# Mutating a minibinder against a Rhodomicrobium acetyltransferase

The target is ribosomal protein S18-alanine N-acetyltransferase from Rhodomicrobium.

Target sequence: MSERSDFLIGRASPEDAAAIAALHAKALPPGWPESDFAASAVEANRALLKATDRGRVCGFALFQFAADEAEVLAIAVALDAQGRGHATRLMQAAFELCRERFIACIYLEVAETNGKARGLYEKLGFRVVARRDNYYRHESSASETALVMRLDTVRSAVDPEISSP

Starting minibinder: SERLREALRELLELVEEEGIDPEQVLEILEDAIGIEDMSPEERARWARRQVLAHNPGVSGDFGAERFFDLAEIIIEESR

Nothing here was measured: every structure and every effect on binding is a model's prediction.

## The loop beside the target's Arg132

The first variant, p.Ile35Leu, is predicted to weaken binding. The binder's Ile35 sits in a loop and rests against the target's Arg132. Leucine keeps that contact, and the binder's Asp31 gains salt bridges to the target's Arg132 and Arg137, so the contacts alone don't explain the drop.

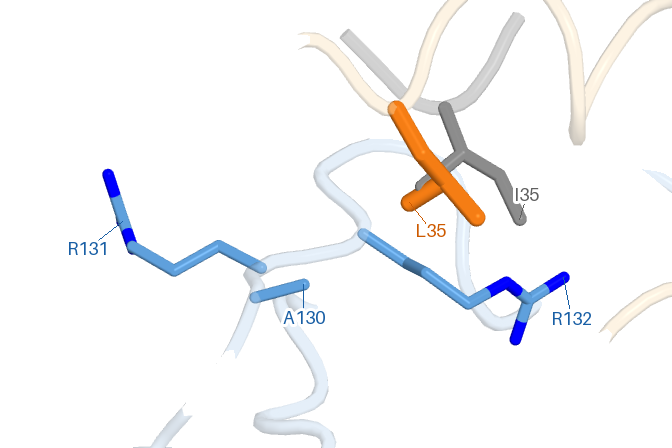
The p.Ile35Leu mutation beside the target's Ala130, Arg131 and Arg132, with the old side chain in gray, the new one in orange and target residues in blue. Here and below, any dashes link polar atoms that lie close in one sampled model; only those that persist from model to model count as bonds in the text.

With p.Ile35Met, the design ranks worse than the incumbent, the best design so far, which is still the starting one. Methionine also lies against the target's Arg132, and the binder's Asp31 again pairs with that arginine. Isoleucine branches close to the backbone, and that shape may suit the loop better than leucine or methionine does.

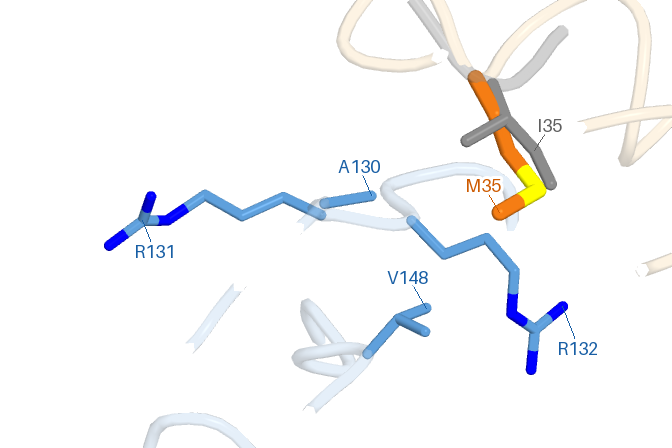
The p.Ile35Met mutation with the target's Ala130, Arg131, Arg132 and Val148.

## Helix 3 and the loop leading into it

The mutation p.Gln50Lys is predicted to strengthen binding. On the binder's helix 3, Gln50 only grazes Glu71 and Glu109 in the target's strands. Lysine forms salt bridges with both, probably because it brings the reach and positive charge that neighboring carboxylates favor. This variant becomes the incumbent.

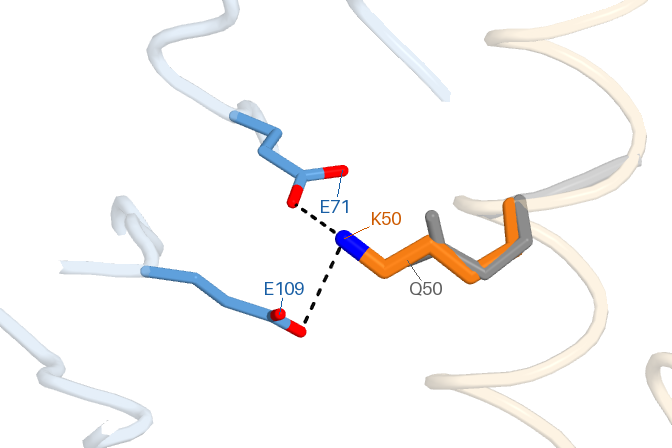
The p.Gln50Lys mutation with the target's Glu71 and Glu109.

Combining p.Glu30Gln and p.Ile35Gln is expected to give a much weaker binder. Position 30, on helix 2, has no lasting contact with the target before or after. Gln35 stays against the target's Arg132 and adds a hydrogen bond to Asn134, but the binder's Glu30 and Ile35 are not all that is lost: its Asp37 comes away from the target's Ala130, and its Met38 from Val148. A polar residue at 35 may unsettle the loop, though the two mutations can't be separated here.

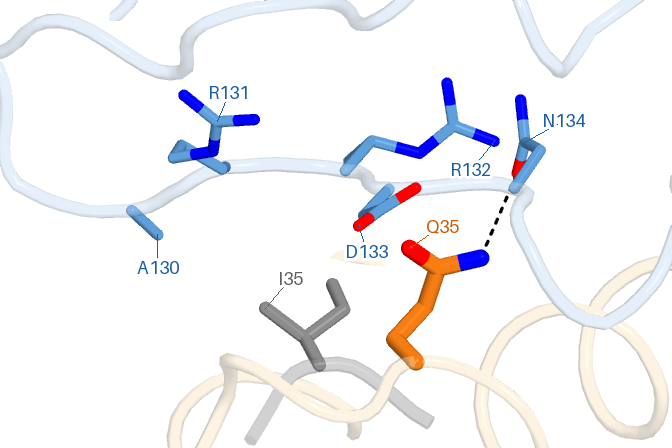
The p.Ile35Gln mutation with the target's stretch from Ala130 to Asn134.

On its own, p.Ile35Glu is predicted to be highly damaging. A glutamate near the target's Arg132 might look like a salt bridge in waiting, yet the model can no longer place the binder reliably. The original contact may depend on nonpolar surface meeting the arginine's carbon chain.

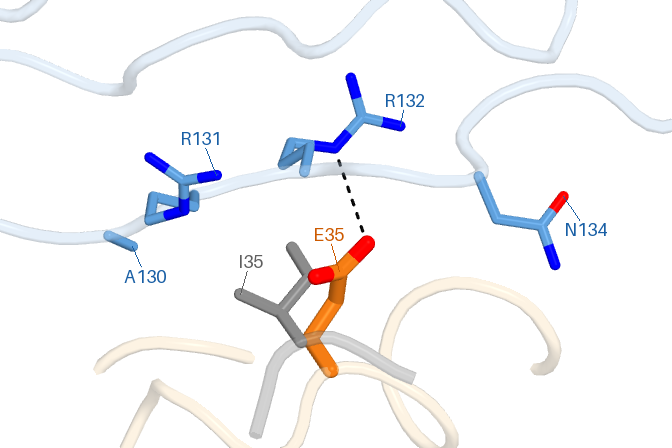
The p.Ile35Glu mutation with the target's Ala130, Arg131, Arg132 and Asn134.

The pair p.Glu27Arg and p.Asp37Glu ranks better. Position 27, on helix 2, makes no sustained target contact as either residue. In the loop, Glu37 keeps aspartate's contact with the target's Ala130 but drops its hydrogen bond to the Arg131 backbone. These contacts offer no clear reason for the gain, and this variant alone can't assign the credit. Both mutations carry forward.

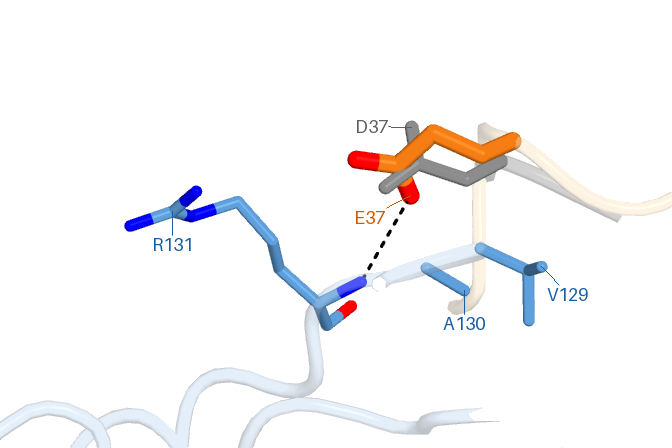
The p.Asp37Glu mutation with the target's Val129, Ala130 and Arg131.

## The acidic patch and its edge

Predicted binding diminishes sharply with p.Arg45Glu. In the incumbent, Arg45 on helix 3 forms salt bridges with the target's Asp68 and Glu69 and lies along Glu69. The variant has no dependable docked position, which fits repulsion between the new glutamate and those acids.

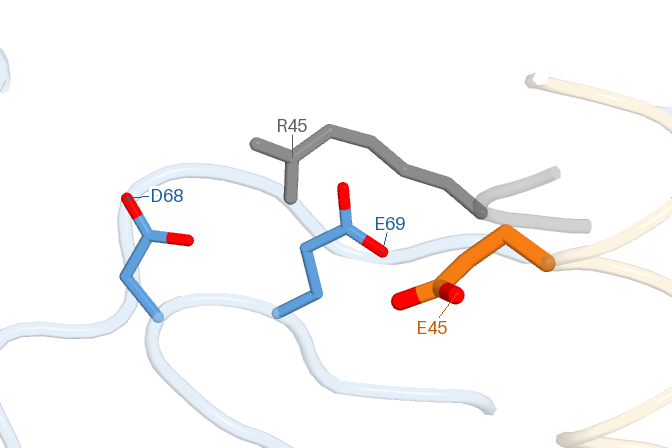
The p.Arg45Glu mutation with the target's Asp68 and Glu69.

The swap p.Lys50Arg is predicted to be tolerated, ranking about level with the incumbent. Arginine keeps the salt bridges to the target's Glu71 and Glu109, although a bridge between the binder's Asp31 and the target's Arg132 disappears. Positive charge seems to matter more than which residue supplies it. Lys50 stays.

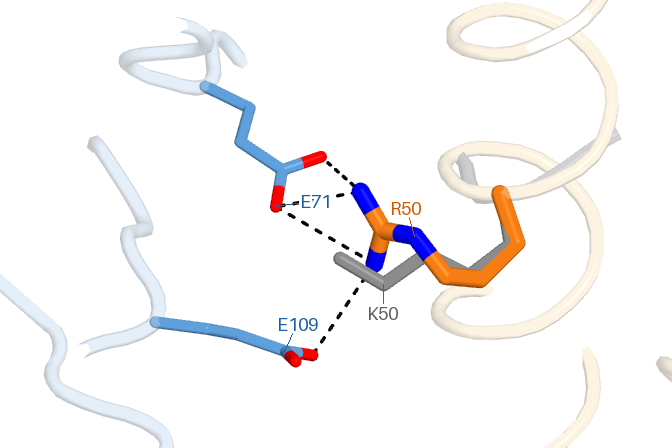
The p.Lys50Arg mutation with the target's Glu71 and Glu109.

Together, p.Leu52Val and p.Pro56Ala rank far worse. The binder's Leu52 brushes the target's Arg46, Gln64 and Ala66, while Pro56, in the loop after helix 3, rests on Arg46. With both replaced, the binder's placement becomes uncertain. Valine is shorter and less suited to helices than leucine, and alanine lacks proline's rigidity, so either could contribute.

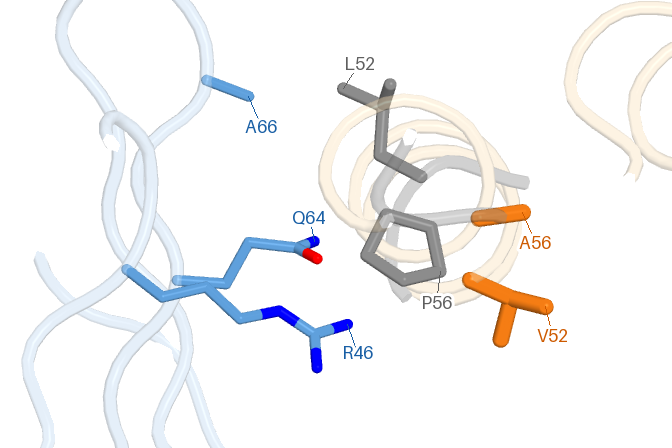
The p.Leu52Val and p.Pro56Ala variant laid onto the earlier design's pose, with the target's Arg46, Gln64 and Ala66.

## The loop over the target's Ala130

Reverting two positions, with p.Glu37Asp and p.Lys50Gln, is predicted to weaken binding greatly. Asp37 stays on the target's Ala130 and recovers the hydrogen bond to the Arg131 backbone. Gln50 gives up the salt bridges to the target's Glu71 and Glu109, a likely cost given the earlier result for lysine alone.

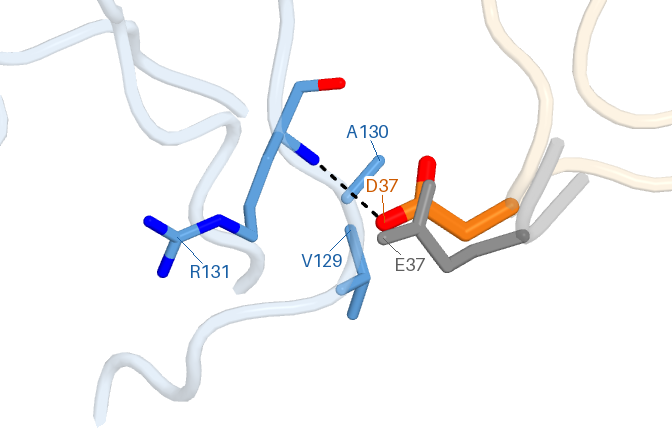
The p.Glu37Asp mutation with the target's Val129, Ala130 and Arg131.

Made alone, p.Glu37Asp ranks worse, a smaller drop than with the double reversion. The contact with the target's Ala130 remains and the hydrogen bond to Arg131 returns. Because Arg27 is still present, this isolates an advantage for glutamate at 37. Its extra methylene may let the loop sit more comfortably, though the contacts don't show why.

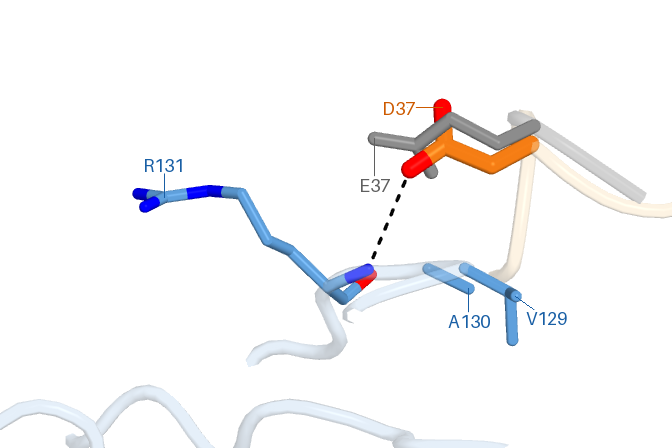
The lone p.Glu37Asp mutation beside the target's Val129, Ala130 and Arg131.

## Along helix 3

The p.Trp46Pro variant is expected to be a far weaker binder. The binder's Trp46 hydrogen-bonds to the target's Glu109 and lies against Arg132. With proline, the model finds no convincing arrangement of the complex. Proline lacks the indole ring and tends to break helices, so both the contacts and the fold may suffer.

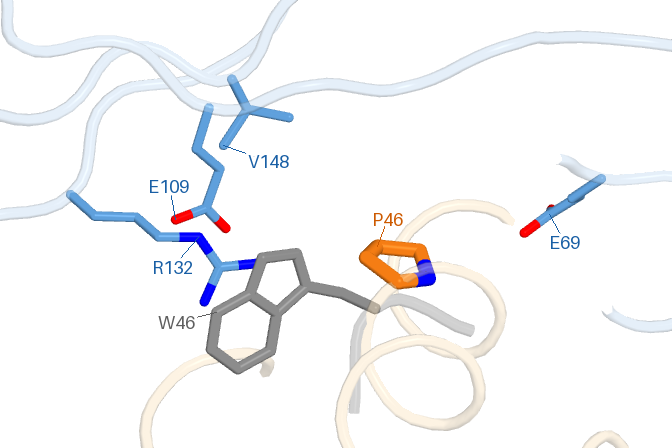
The p.Trp46Pro mutation with the target's Glu69, Glu109, Arg132 and Val148.

A large loss in predicted binding follows p.Arg45Val. Valine cannot replace arginine's salt bridges to the target's Asp68 and Glu69, and the docking is again unreliable. Since a neutral residue fares badly as well as an acidic one, repulsion is unlikely to be the whole story: the arginine itself appears to be needed.

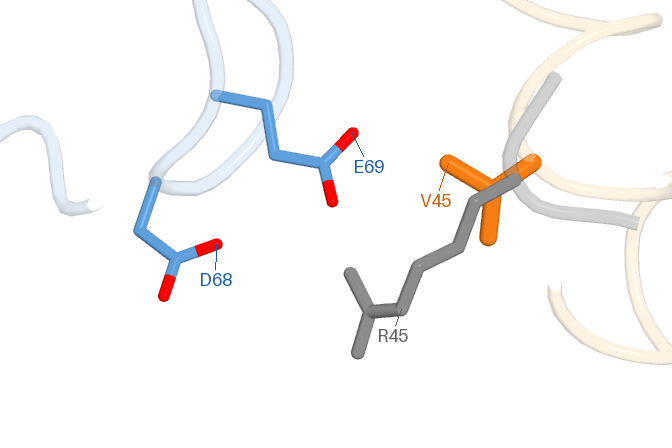
The p.Arg45Val mutation with the target's Asp68 and Glu69.

Next, p.Leu52Asp ranks far worse. In place of leucine's light contacts, Asp52 makes a backbone hydrogen bond with the target's Arg46. The binder's Ala53 gains contact with the target's Leu73 but loses its backbone hydrogen bond to Gln64, and the binder's Pro56 leaves Arg46. Aspartate, short and poor at forming helices, may shift this end of helix 3.

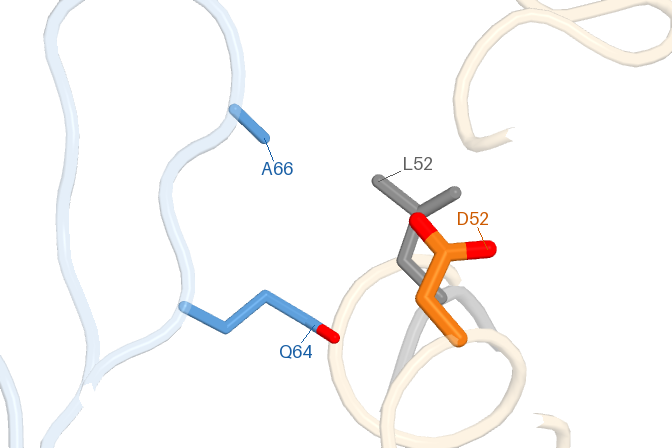
The p.Leu52Asp mutation with the target's Gln64 and Ala66.

The combination of p.Glu37Ala and p.Lys50Asp is predicted to be severely damaging. The incumbent has Glu37 on the target's Ala130 and Lys50 paired with Glu71 and Glu109, whereas the variant can't be positioned with confidence. Aspartate facing those glutamates is a plausible culprit, but trimming residue 37 may also count.

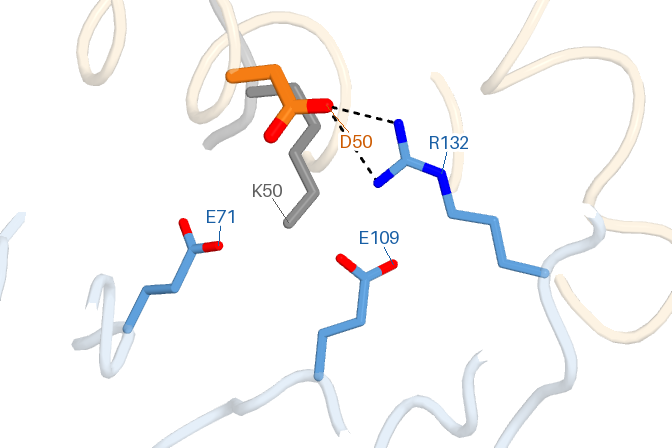
The p.Lys50Asp mutation with the target's Glu71, Glu109 and Arg132.

The mutation p.Arg48Phe is predicted to boost binding. The binder's Arg48 only skims the target's Ala66, Ala67 and Glu69, while phenylalanine settles onto Ala66. Elsewhere, the binder's Glu42 gains a salt bridge to the target's Arg150, its Val58 a backbone hydrogen bond to Asn45, and its Phe68 a contact with Ala67. An aromatic ring probably covers this small nonpolar patch better, and may help seat the whole binder. The mutation is kept.

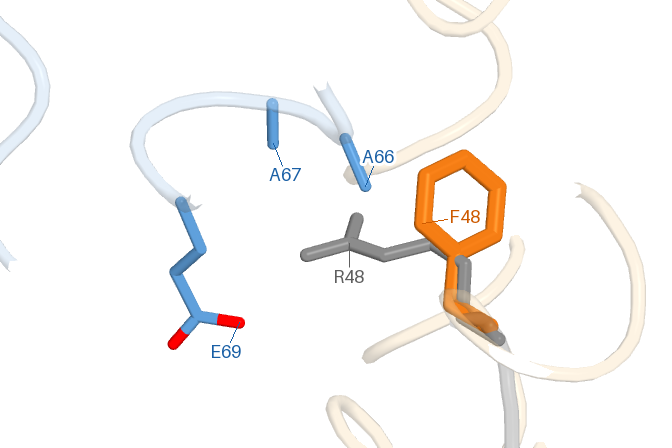
The p.Arg48Phe mutation with the target's Ala66, Ala67 and Glu69.

## The whole interface

The best design carries p.Glu27Arg, p.Asp37Glu, p.Arg48Phe and p.Gln50Lys. It ranks far better than the start, and its interface is predicted with confidence.

Final minibinder: SERLREALRELLELVEEEGIDPEQVLRILEDAIGIEEMSPEERARWAFRKVLAHNPGVSGDFGAERFFDLAEIIIEESR

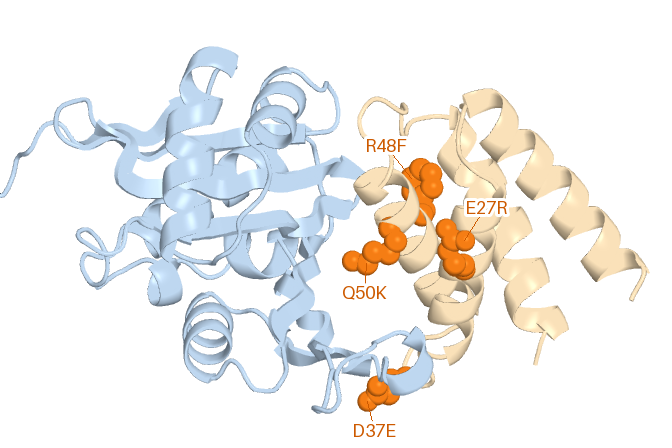
The final complex, with the target in pale blue, the binder in pale orange and side chains that differ from the start as orange spheres.

The predictions favor a binder whose helix 3 offers positive charge to the target's acids: Arg45 for Asp68 and Glu69, and lysine or arginine at 50 for Glu71 and Glu109. Between them, the binder's Trp46 links the target's Glu109 and Arg132. The binder's Arg49, never varied, also pairs with Glu69 and lies against Tyr107.

Beside those charges, the target's Ala66 appears to suit large nonpolar side chains, supplied by the binder's Phe48 and Leu52. In the binder's loop, the model prefers isoleucine at 35 against the target's Arg132, and glutamate over aspartate at 37 against Ala130. In the final complex, Glu37 also hydrogen-bonds to the Arg131 backbone, while the binder's Met38 covers Ala130 and Val148.

The predictions argue against acids at binder positions 35, 45 and 52, and probably 50, against losing the positive charge at 45 or 50, and against proline at 46. They also counsel caution over a new hydrogen bond or salt bridge, since several variants gain one and still rank worse.